# A nanobody against the helical face of a LigA domain

The nanobody covers a mostly helical surface of its target, an extradiol ring-cleavage dioxygenase LigAB LigA subunit domain-containing protein from Chloroflexota. The patch mixes tryptophans, leucines and alanines with charged side chains. All structures and outcomes here come from computational prediction, not from laboratory measurement.

Target: MGIAEIEMFLRRLITDEDWRRRLLANPHAVLAEAGLTAAERWAVLEALWDSDERGRDFLLLLRTRLALVGVPVGQLPAELFPPQGDE

Starting nanobody: QVQLVESGGGLVQAGGSLRLSCVVSGSVSNTLGTGWYRQAPGKQRELVAAILPEGDTHYVDSVKGRFTISKDNAKKTVYLQMNSLKPEDTADYFCNLMYLRGGLRKVWGQGTQVTVSS

The predicted pose of the binder on its target:
Amino acid sequence: MGIAEIEMFLRRLITDEDWRRRLLANPHAVLAEAGLTAAERWAVLEALWDSDERGRDFLLLLRTRLALVGVPVGQLPAELFPPQGDE
Amino acid sequence: QVQLVESGGGLVQAGGSLRLSCVVSGSVSNTLGTGWYRQAPGKQRELVAAILPEGDTHYVDSVKGRFTISKDNAKKTVYLQMNSLKPEDTADYFCNLMYLRGGLRKVWGQGTQVTVSS
């Protein structure tokens, strides 16, 4: 189960803006370090694309993409994501 | 210019098999992965399977065990082997490629139709 690895990944994205910027610049290297499943890595790539093209919050888009690949996002701590009902 | 061309679609009876191909043309060096998607009439395009550069794969539950995504780097081709086809698999099938070139890029093919008759 990759939920612990995706939680750690998300916590770092929230707390380390340089690391998030590195993810945008070099997704392959960052994703290789993170221990994510293929499904989770694909979801991150799609969320990166969506946020770049649409200007929407990457973490909200990632939550959606993780759910679409079968990650039980409801098991992730709610504080990892921006307040719902906004964007 | 990076372009994708899908092929291998057609009409097949339920229980049958098809092999889709996604041929990448043009030079691209920093690939991030290829996905196969499908879109049935009146529905949104949905992921079917993805393959990452190192060869790791993901399948949605509805096709797991029946579909296999693979690649041949020498031919710059990604395949979707579809076995035990069901009428519910009827859709236009599209491949995409995500890659880096001064930023994240995505390109889609034009699609290939798969029709599974009962």

Numbering runs sequentially along each chain, not by an antibody scheme. Target Trp42 is surrounded by binder Tyr37, Leu47, Ala50 and Met98. The binder's CDR2 loop meets target Arg41, while CDR3 reaches target Leu48 and Trp49. Each step modifies the reference, the best design so far, and is compared with it.

## 1. Leu52→Pro

Problem: What does Leu52→Pro do in the binder's CDR2?

Solution: Predicted affinity falls sharply, so leucine stays. Leu52 rests against target Ala38 and Arg41, and the variant cannot be placed reliably. Proline probably removes that packing and constrains the loop's backbone.

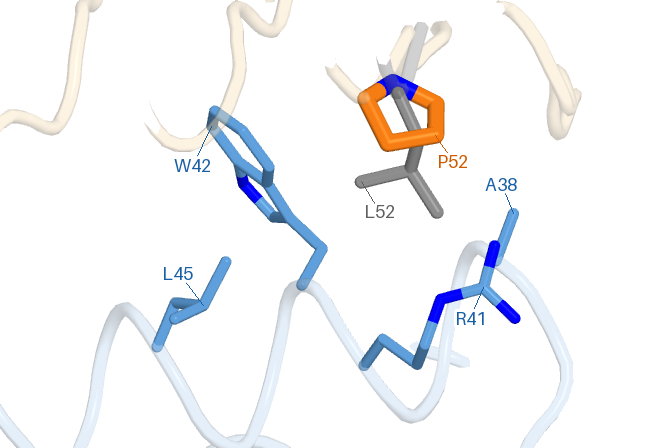
Leu52→Pro, with the old side chain gray, the new one orange, and target Ala38, Arg41, Trp42 and Leu45 blue. Here and below, any dashes link polar atoms that lie close in one sampled model; the text goes by what most predictions agree on, which may be fewer bonds.

## 2. Gly35→Ser, Leu52→Arg, Asp56→Thr

Problem: How does the binder fare with Gly35→Ser in CDR1, plus Leu52→Arg and Asp56→Thr in CDR2?

Solution: Predicted affinity falls steeply, and the reference stands. No dependable complex emerges. Threonine cannot replace Asp56's salt bridge to target Arg41, and Arg52 may repel that same residue, though neither effect is isolated.

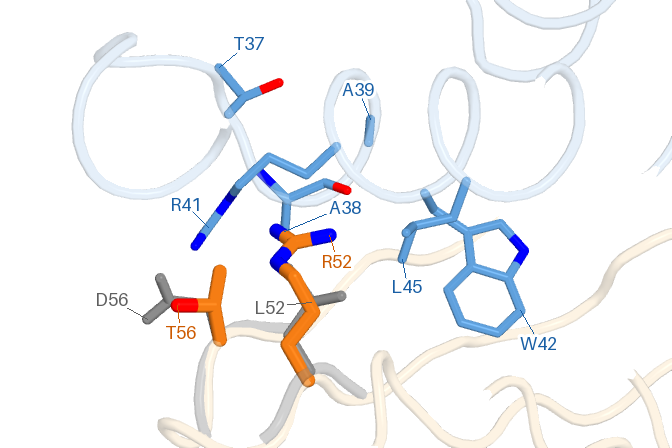
Leu52→Arg and Asp56→Thr, overlaid on the earlier design's pose near target Ala38 and Arg41.

## 3. Leu104→Ile

Problem: Does Leu104→Ile in the binder's CDR3 matter?

Solution: Predicted affinity rises, and Ile104 enters the reference. It keeps leucine's contacts with target Leu48 and Trp49 and adds target Pro27. Branching closer to the backbone seems to fit this nonpolar patch better.

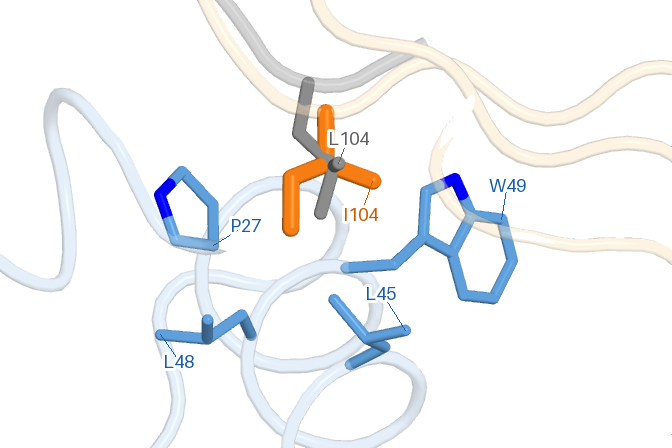
Leu104→Ile among target Pro27, Leu45, Leu48 and Trp49.

## 4. Asp56→Glu, His58→Trp, Lys106→Tyr

Problem: What follows from Asp56→Glu and His58→Trp in CDR2, with Lys106→Tyr in CDR3?

Solution: A large fall in predicted affinity rules the set out, and its binding mode is uncertain. In the reference, Asp56 and Lys106 form salt bridges with target Arg41 and Glu46 respectively, while His58 lies on target Ala38, Ala39 and Val69. Tryptophan's bulk or disturbed charge pairing could be responsible.

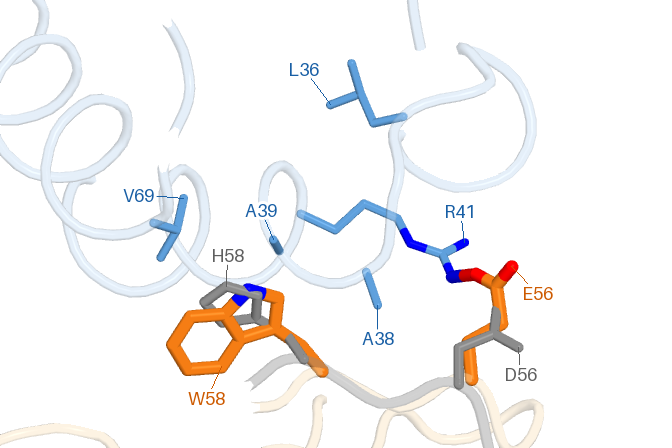
His58→Trp and Asp56→Glu near target Ala38, Ala39, Arg41 and Val69.

## 5. Met98→Asn

Problem: What happens with Met98→Asn in CDR3?

Solution: Predicted affinity falls, so methionine remains. Met98 presses against target Trp42, Leu45 and Glu46, whereas asparagine only grazes target Trp42 and Trp49. The shorter, polar side chain probably leaves this hydrophobic surface poorly covered.

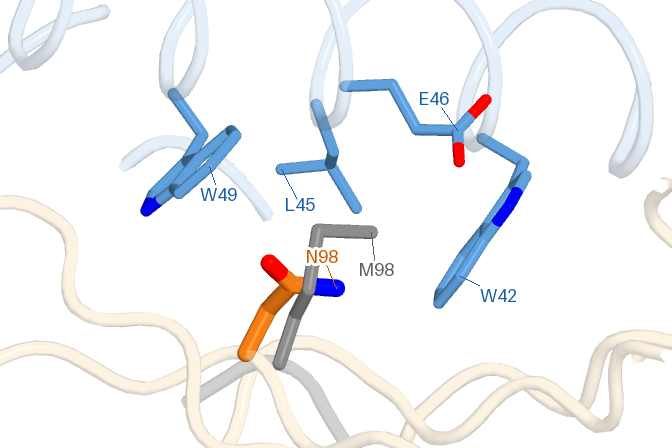
Met98→Asn beside target Trp42, Leu45, Glu46 and Trp49.

## 6. Thr34→Trp, Glu54→Thr, Lys106→Arg

Problem: How do Thr34→Trp, Glu54→Thr and Lys106→Arg, one in each CDR, act together?

Solution: Predicted affinity falls, and none is kept. Thr54 loses glutamate's salt bridge to target Arg41 and hydrogen bond to target His28. That loss is a plausible cause, since Arg106 preserves the contacts with target Glu46 and Trp49, and position 34 still just brushes target Trp42.

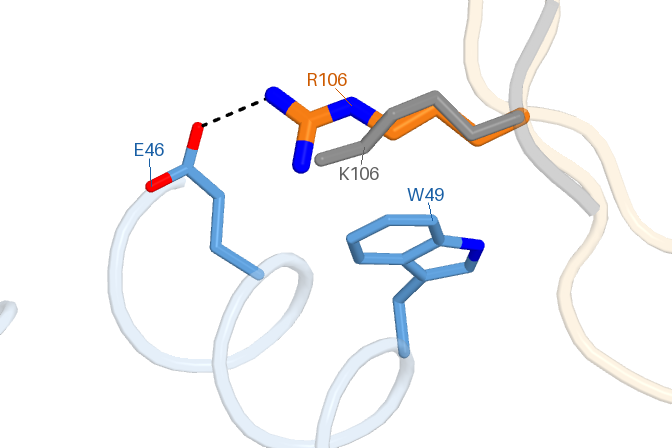
Lys106→Arg beside target Glu46 and Trp49.

## 7. Ile104→Ser

Problem: What is the effect of Ile104→Ser in CDR3?

Solution: Predicted affinity falls, leaving Ile104 in place. Serine still meets target Leu48 and Trp49 and gains a backbone hydrogen bond with target Asp52, but loses target Pro27. The new bond apparently does not repay the loss of nonpolar bulk.

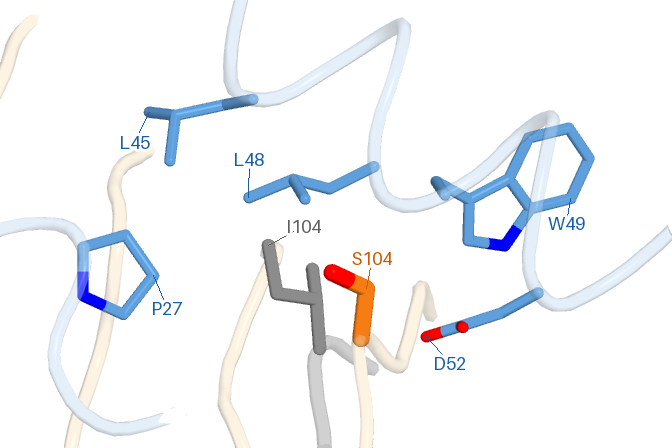
Ile104→Ser with target Pro27, Leu48, Trp49 and Asp52.

## 8. His58→Tyr

Problem: How does His58→Tyr in CDR2 compare with the reference?

Solution: Predicted affinity holds about level, and the reference is unchanged. Both rings lie on target Ala38, Ala39 and Val69, suggesting that either covers these small nonpolar side chains adequately.

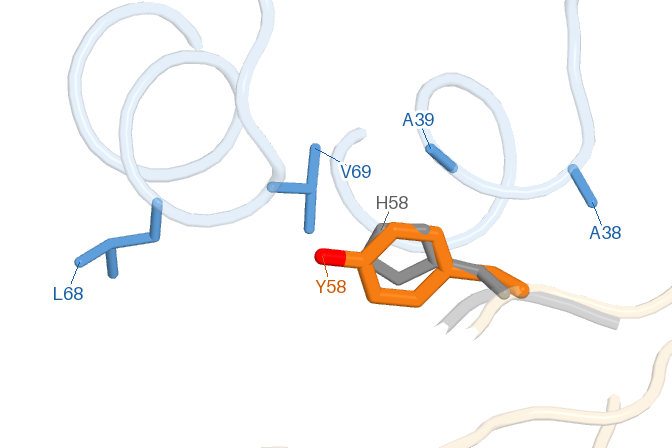
His58→Tyr near target Ala38, Ala39, Leu68 and Val69.

## 9. Thr34→Asn, Pro53→Arg, Lys106→Leu

Problem: What comes of Thr34→Asn in CDR1, Pro53→Arg in CDR2 and Lys106→Leu in CDR3?

Solution: Predicted affinity rises, and all three carry forward. Arg53 reaches target His28, where proline had no steady contact, and binder Leu52 gains contact with target Trp42. Position 34 stays marginal. Leu106 retains target Trp49, giving up lysine's salt bridge to target Glu46 but also removing a positive charge near target Arg65. Added packing and reduced repulsion may both contribute.

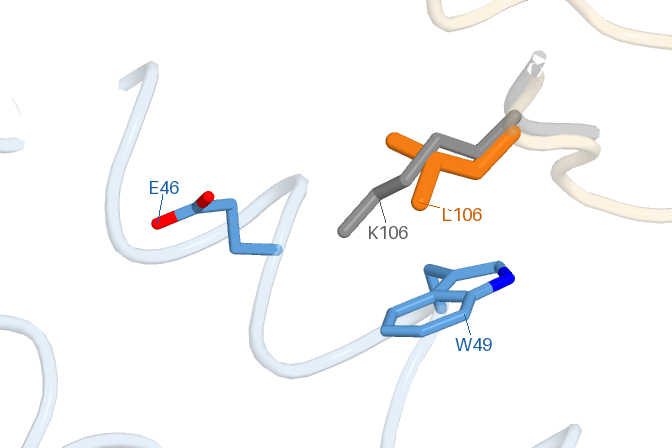
Lys106→Leu beside target Glu46 and Trp49.

## 10. Ala50→Trp, Arg53→Asn, Ile104→Phe

Problem: What do Ala50→Trp and Arg53→Asn in CDR2 do alongside Ile104→Phe in CDR3?

Solution: Predicted affinity falls far, so the reference holds. The variant has no trustworthy placement. In the reference, Ala50 sits against target Trp42, Arg53 against target His28, and Ile104 against target Leu45, Leu48 and Trp49. The two large rings may crowd sites that are already filled.

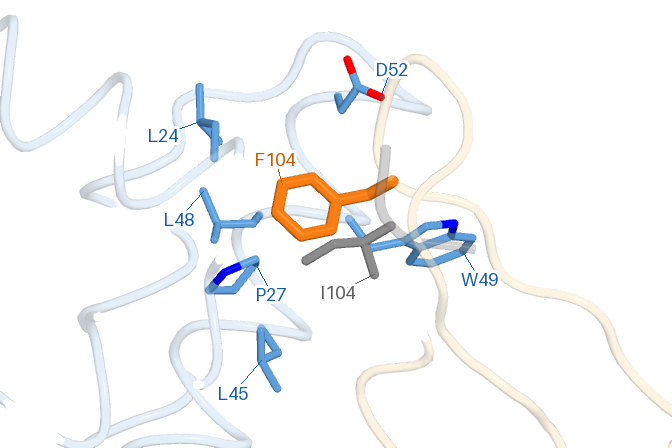
Ile104→Phe among target Pro27, Leu45, Leu48 and Trp49.

## 11. Gly35→Phe, Asn96→Met, Ile104→Asp

Problem: How does the binder respond to Gly35→Phe in CDR1, with Asn96→Met and Ile104→Asp in CDR3?

Solution: Predicted affinity falls sharply, and the set is discarded. No convincing complex is predicted. Gly35 and Asn96 lightly touch target Trp42 in the reference, so phenylalanine may lack room, while Asp104 would put a charge on a hydrophobic patch.

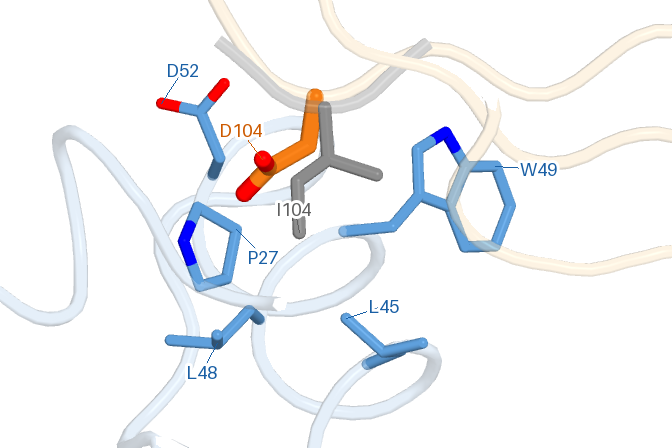
Ile104→Asp, overlaid on the earlier design's pose near target Leu45, Leu48, Trp49 and Asp52.

## 12. Glu54→Asp, His58→Tyr, Met98→Ile

Problem: What results from Glu54→Asp and His58→Tyr in CDR2, with Met98→Ile in CDR3?

Solution: A rise in predicted affinity makes this the reference. Each position keeps its partners, with Asp54 bridging to target Arg41 and Ile98 lying on target Trp42, Leu45 and Glu46. Target Trp42 gains packing from binder Asn96 and loses it from binder Leu52. Tyr58 alone was neutral earlier, which hints at the other replacements, but the contacts do not settle the cause.

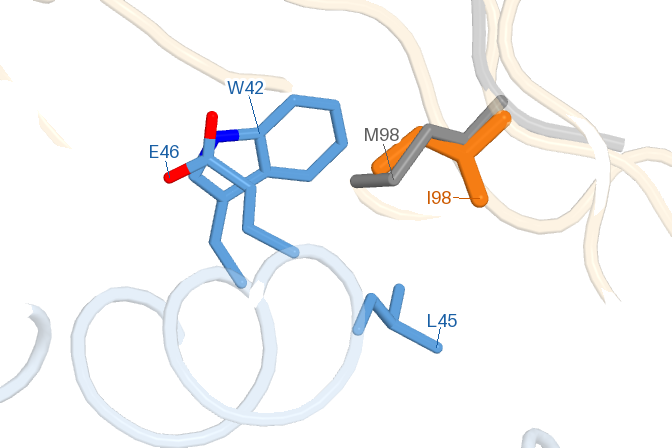
Met98→Ile against target Trp42, Leu45 and Glu46.

## 13. Arg53→Lys

Problem: What does Arg53→Lys do in CDR2?

Solution: Predicted affinity is essentially unchanged, and arginine stays. Both long, positive side chains lean on target His28, which may explain their equivalence.

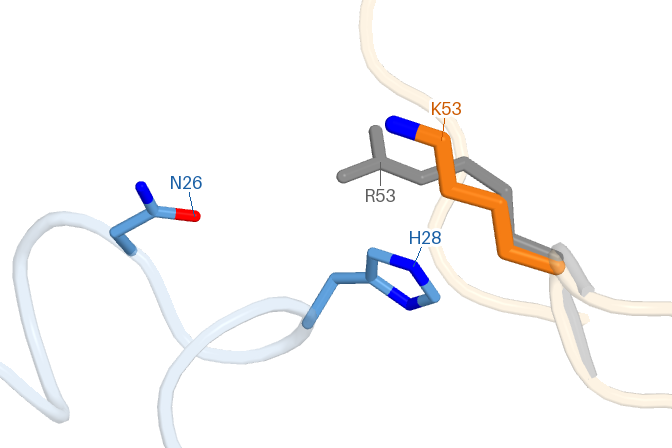
Arg53→Lys beside target Asn26 and His28.

## 14. Gly35→Leu, Tyr58→Leu, Arg105→Lys

Problem: How do Gly35→Leu, Tyr58→Leu and Arg105→Lys, one in each CDR, combine?

Solution: Predicted affinity falls heavily, and the reference remains. The variant's position on the target is unresolved. Leu35 may crowd target Trp42, and Leu58 removes the ring covering target Ala38, Ala39 and Val69. Arg105 only skims target Trp49, making its replacement a less likely cause.

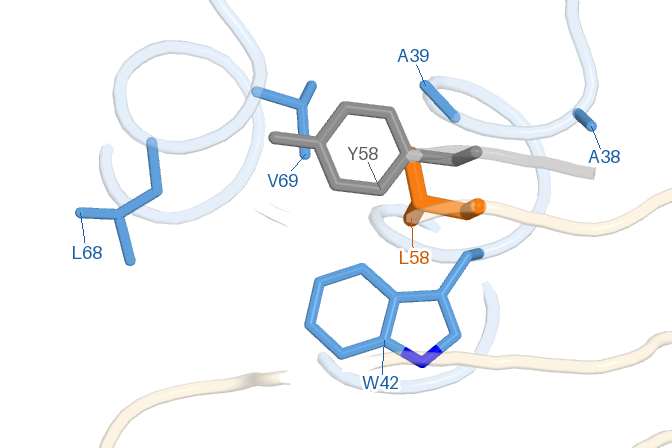
Tyr58→Leu near target Ala38, Ala39, Trp42 and Val69.

## 15. Asn34→Trp, Arg53→His, Asn96→Arg

Problem: What happens when the binder takes Asn34→Trp, Arg53→His and Asn96→Arg?

Solution: Predicted affinity falls, so none carries forward. Arg96 keeps target Trp42 and adds a salt bridge to target Glu46, while positions 34 and 53 retain their contacts. However, binder Ile98 loses target Glu46, and binder Asp56 shifts its packing from target Arg41 to Ala38. These rearrangements may outweigh the new charge pair.

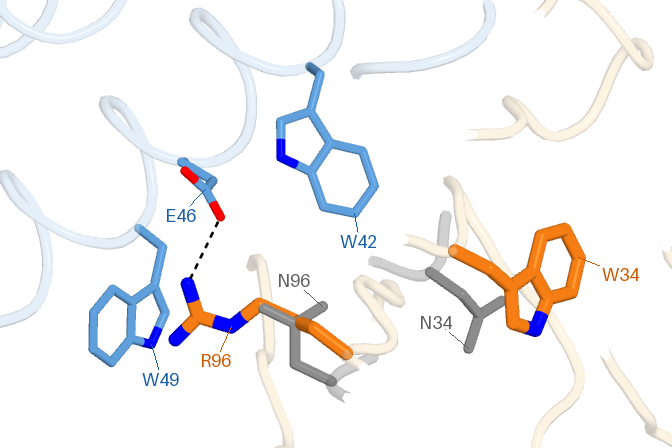
Asn96→Arg and Asn34→Trp near target Trp42, Glu46 and Trp49.

## 16. Leu52→Ser, Arg53→Lys, Ile98→Leu

Problem: Where do Leu52→Ser, Arg53→Lys and Ile98→Leu leave the binder?

Solution: Predicted affinity falls steeply, and the reference is retained. The variant finds no reliable pose. Lys53 was tolerated alone, so suspicion rests on Ser52, too small to reproduce leucine's packing against target Ala38 and Arg41, or on Leu98's different shape beside target Trp42.

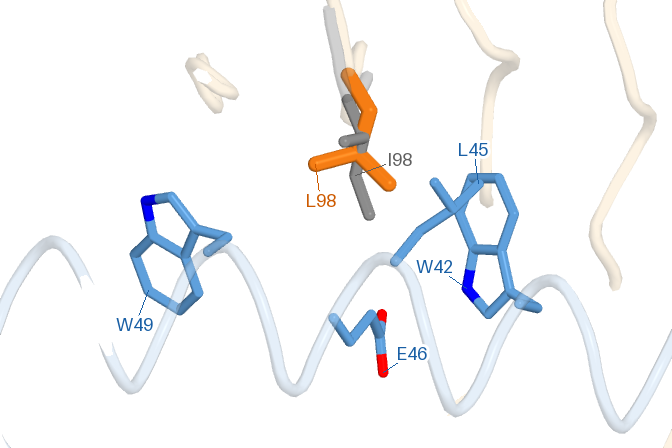
Ile98→Leu beside target Trp42, Leu45, Glu46 and Trp49.

## 17. Asn34→Tyr

Problem: What is the effect of Asn34→Tyr in CDR1?

Solution: Predicted affinity stays about the same, and asparagine is kept. Either side chain makes only glancing contact with target Trp42, so the ring seems to add little.

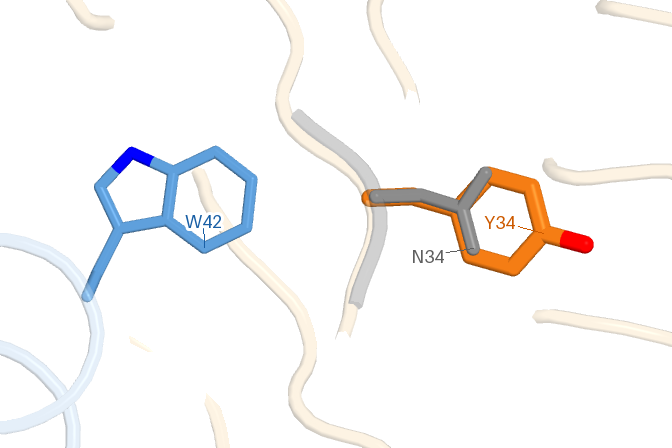
Asn34→Tyr near target Trp42.

## The resulting design

The best design comes from step 12, with a confidently modelled interface and predicted affinity far above that of the start. It carries Thr34→Asn, Pro53→Arg, Glu54→Asp, His58→Tyr, Met98→Ile, Leu104→Ile and Lys106→Leu.

Final nanobody: QVQLVESGGGLVQAGGSLRLSCVVSGSVSNTLGNGWYRQAPGKQRELVAAILRDGDTYYVDSVKGRFTISKDNAKKTVYLQMNSLKPEDTADYFCNLIYLRGGIRLVWGQGTQVTVSS

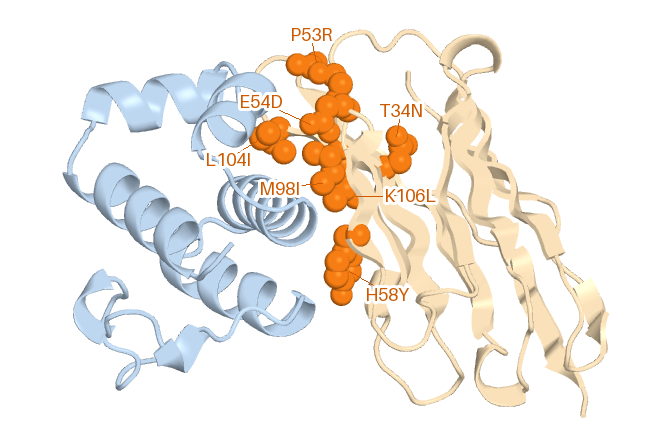
The final complex, with the target pale blue, the binder pale orange and the side chains that differ from the start as orange spheres.

## What this target wants from a binder

The predictions favor aliphatic side chains in CDR3: Ile98 on target Trp42 and Leu45, Ile104 on target Leu48 and Trp49, and Leu106 on target Trp49. Of these, only Ile104 shows its benefit in isolation. Binder Leu32, Leu47 and Leu100 add packing, and framework Tyr37 hydrogen-bonds to target Trp42 and Glu46, though these four were never varied.

In CDR2, the predictions favor Leu52 and acidic residues at 54 and 56 around target Arg41. Arginine or lysine suits position 53, and histidine or tyrosine suits 58.

They argue against small polar residues at binder positions 98 and 104, and against proline at 52. Less directly, since the evidence comes from combined replacements, they discourage removing the acids facing target Arg41 or enlarging binder Gly35 and Ala50, whose small size probably leaves room for target Trp42.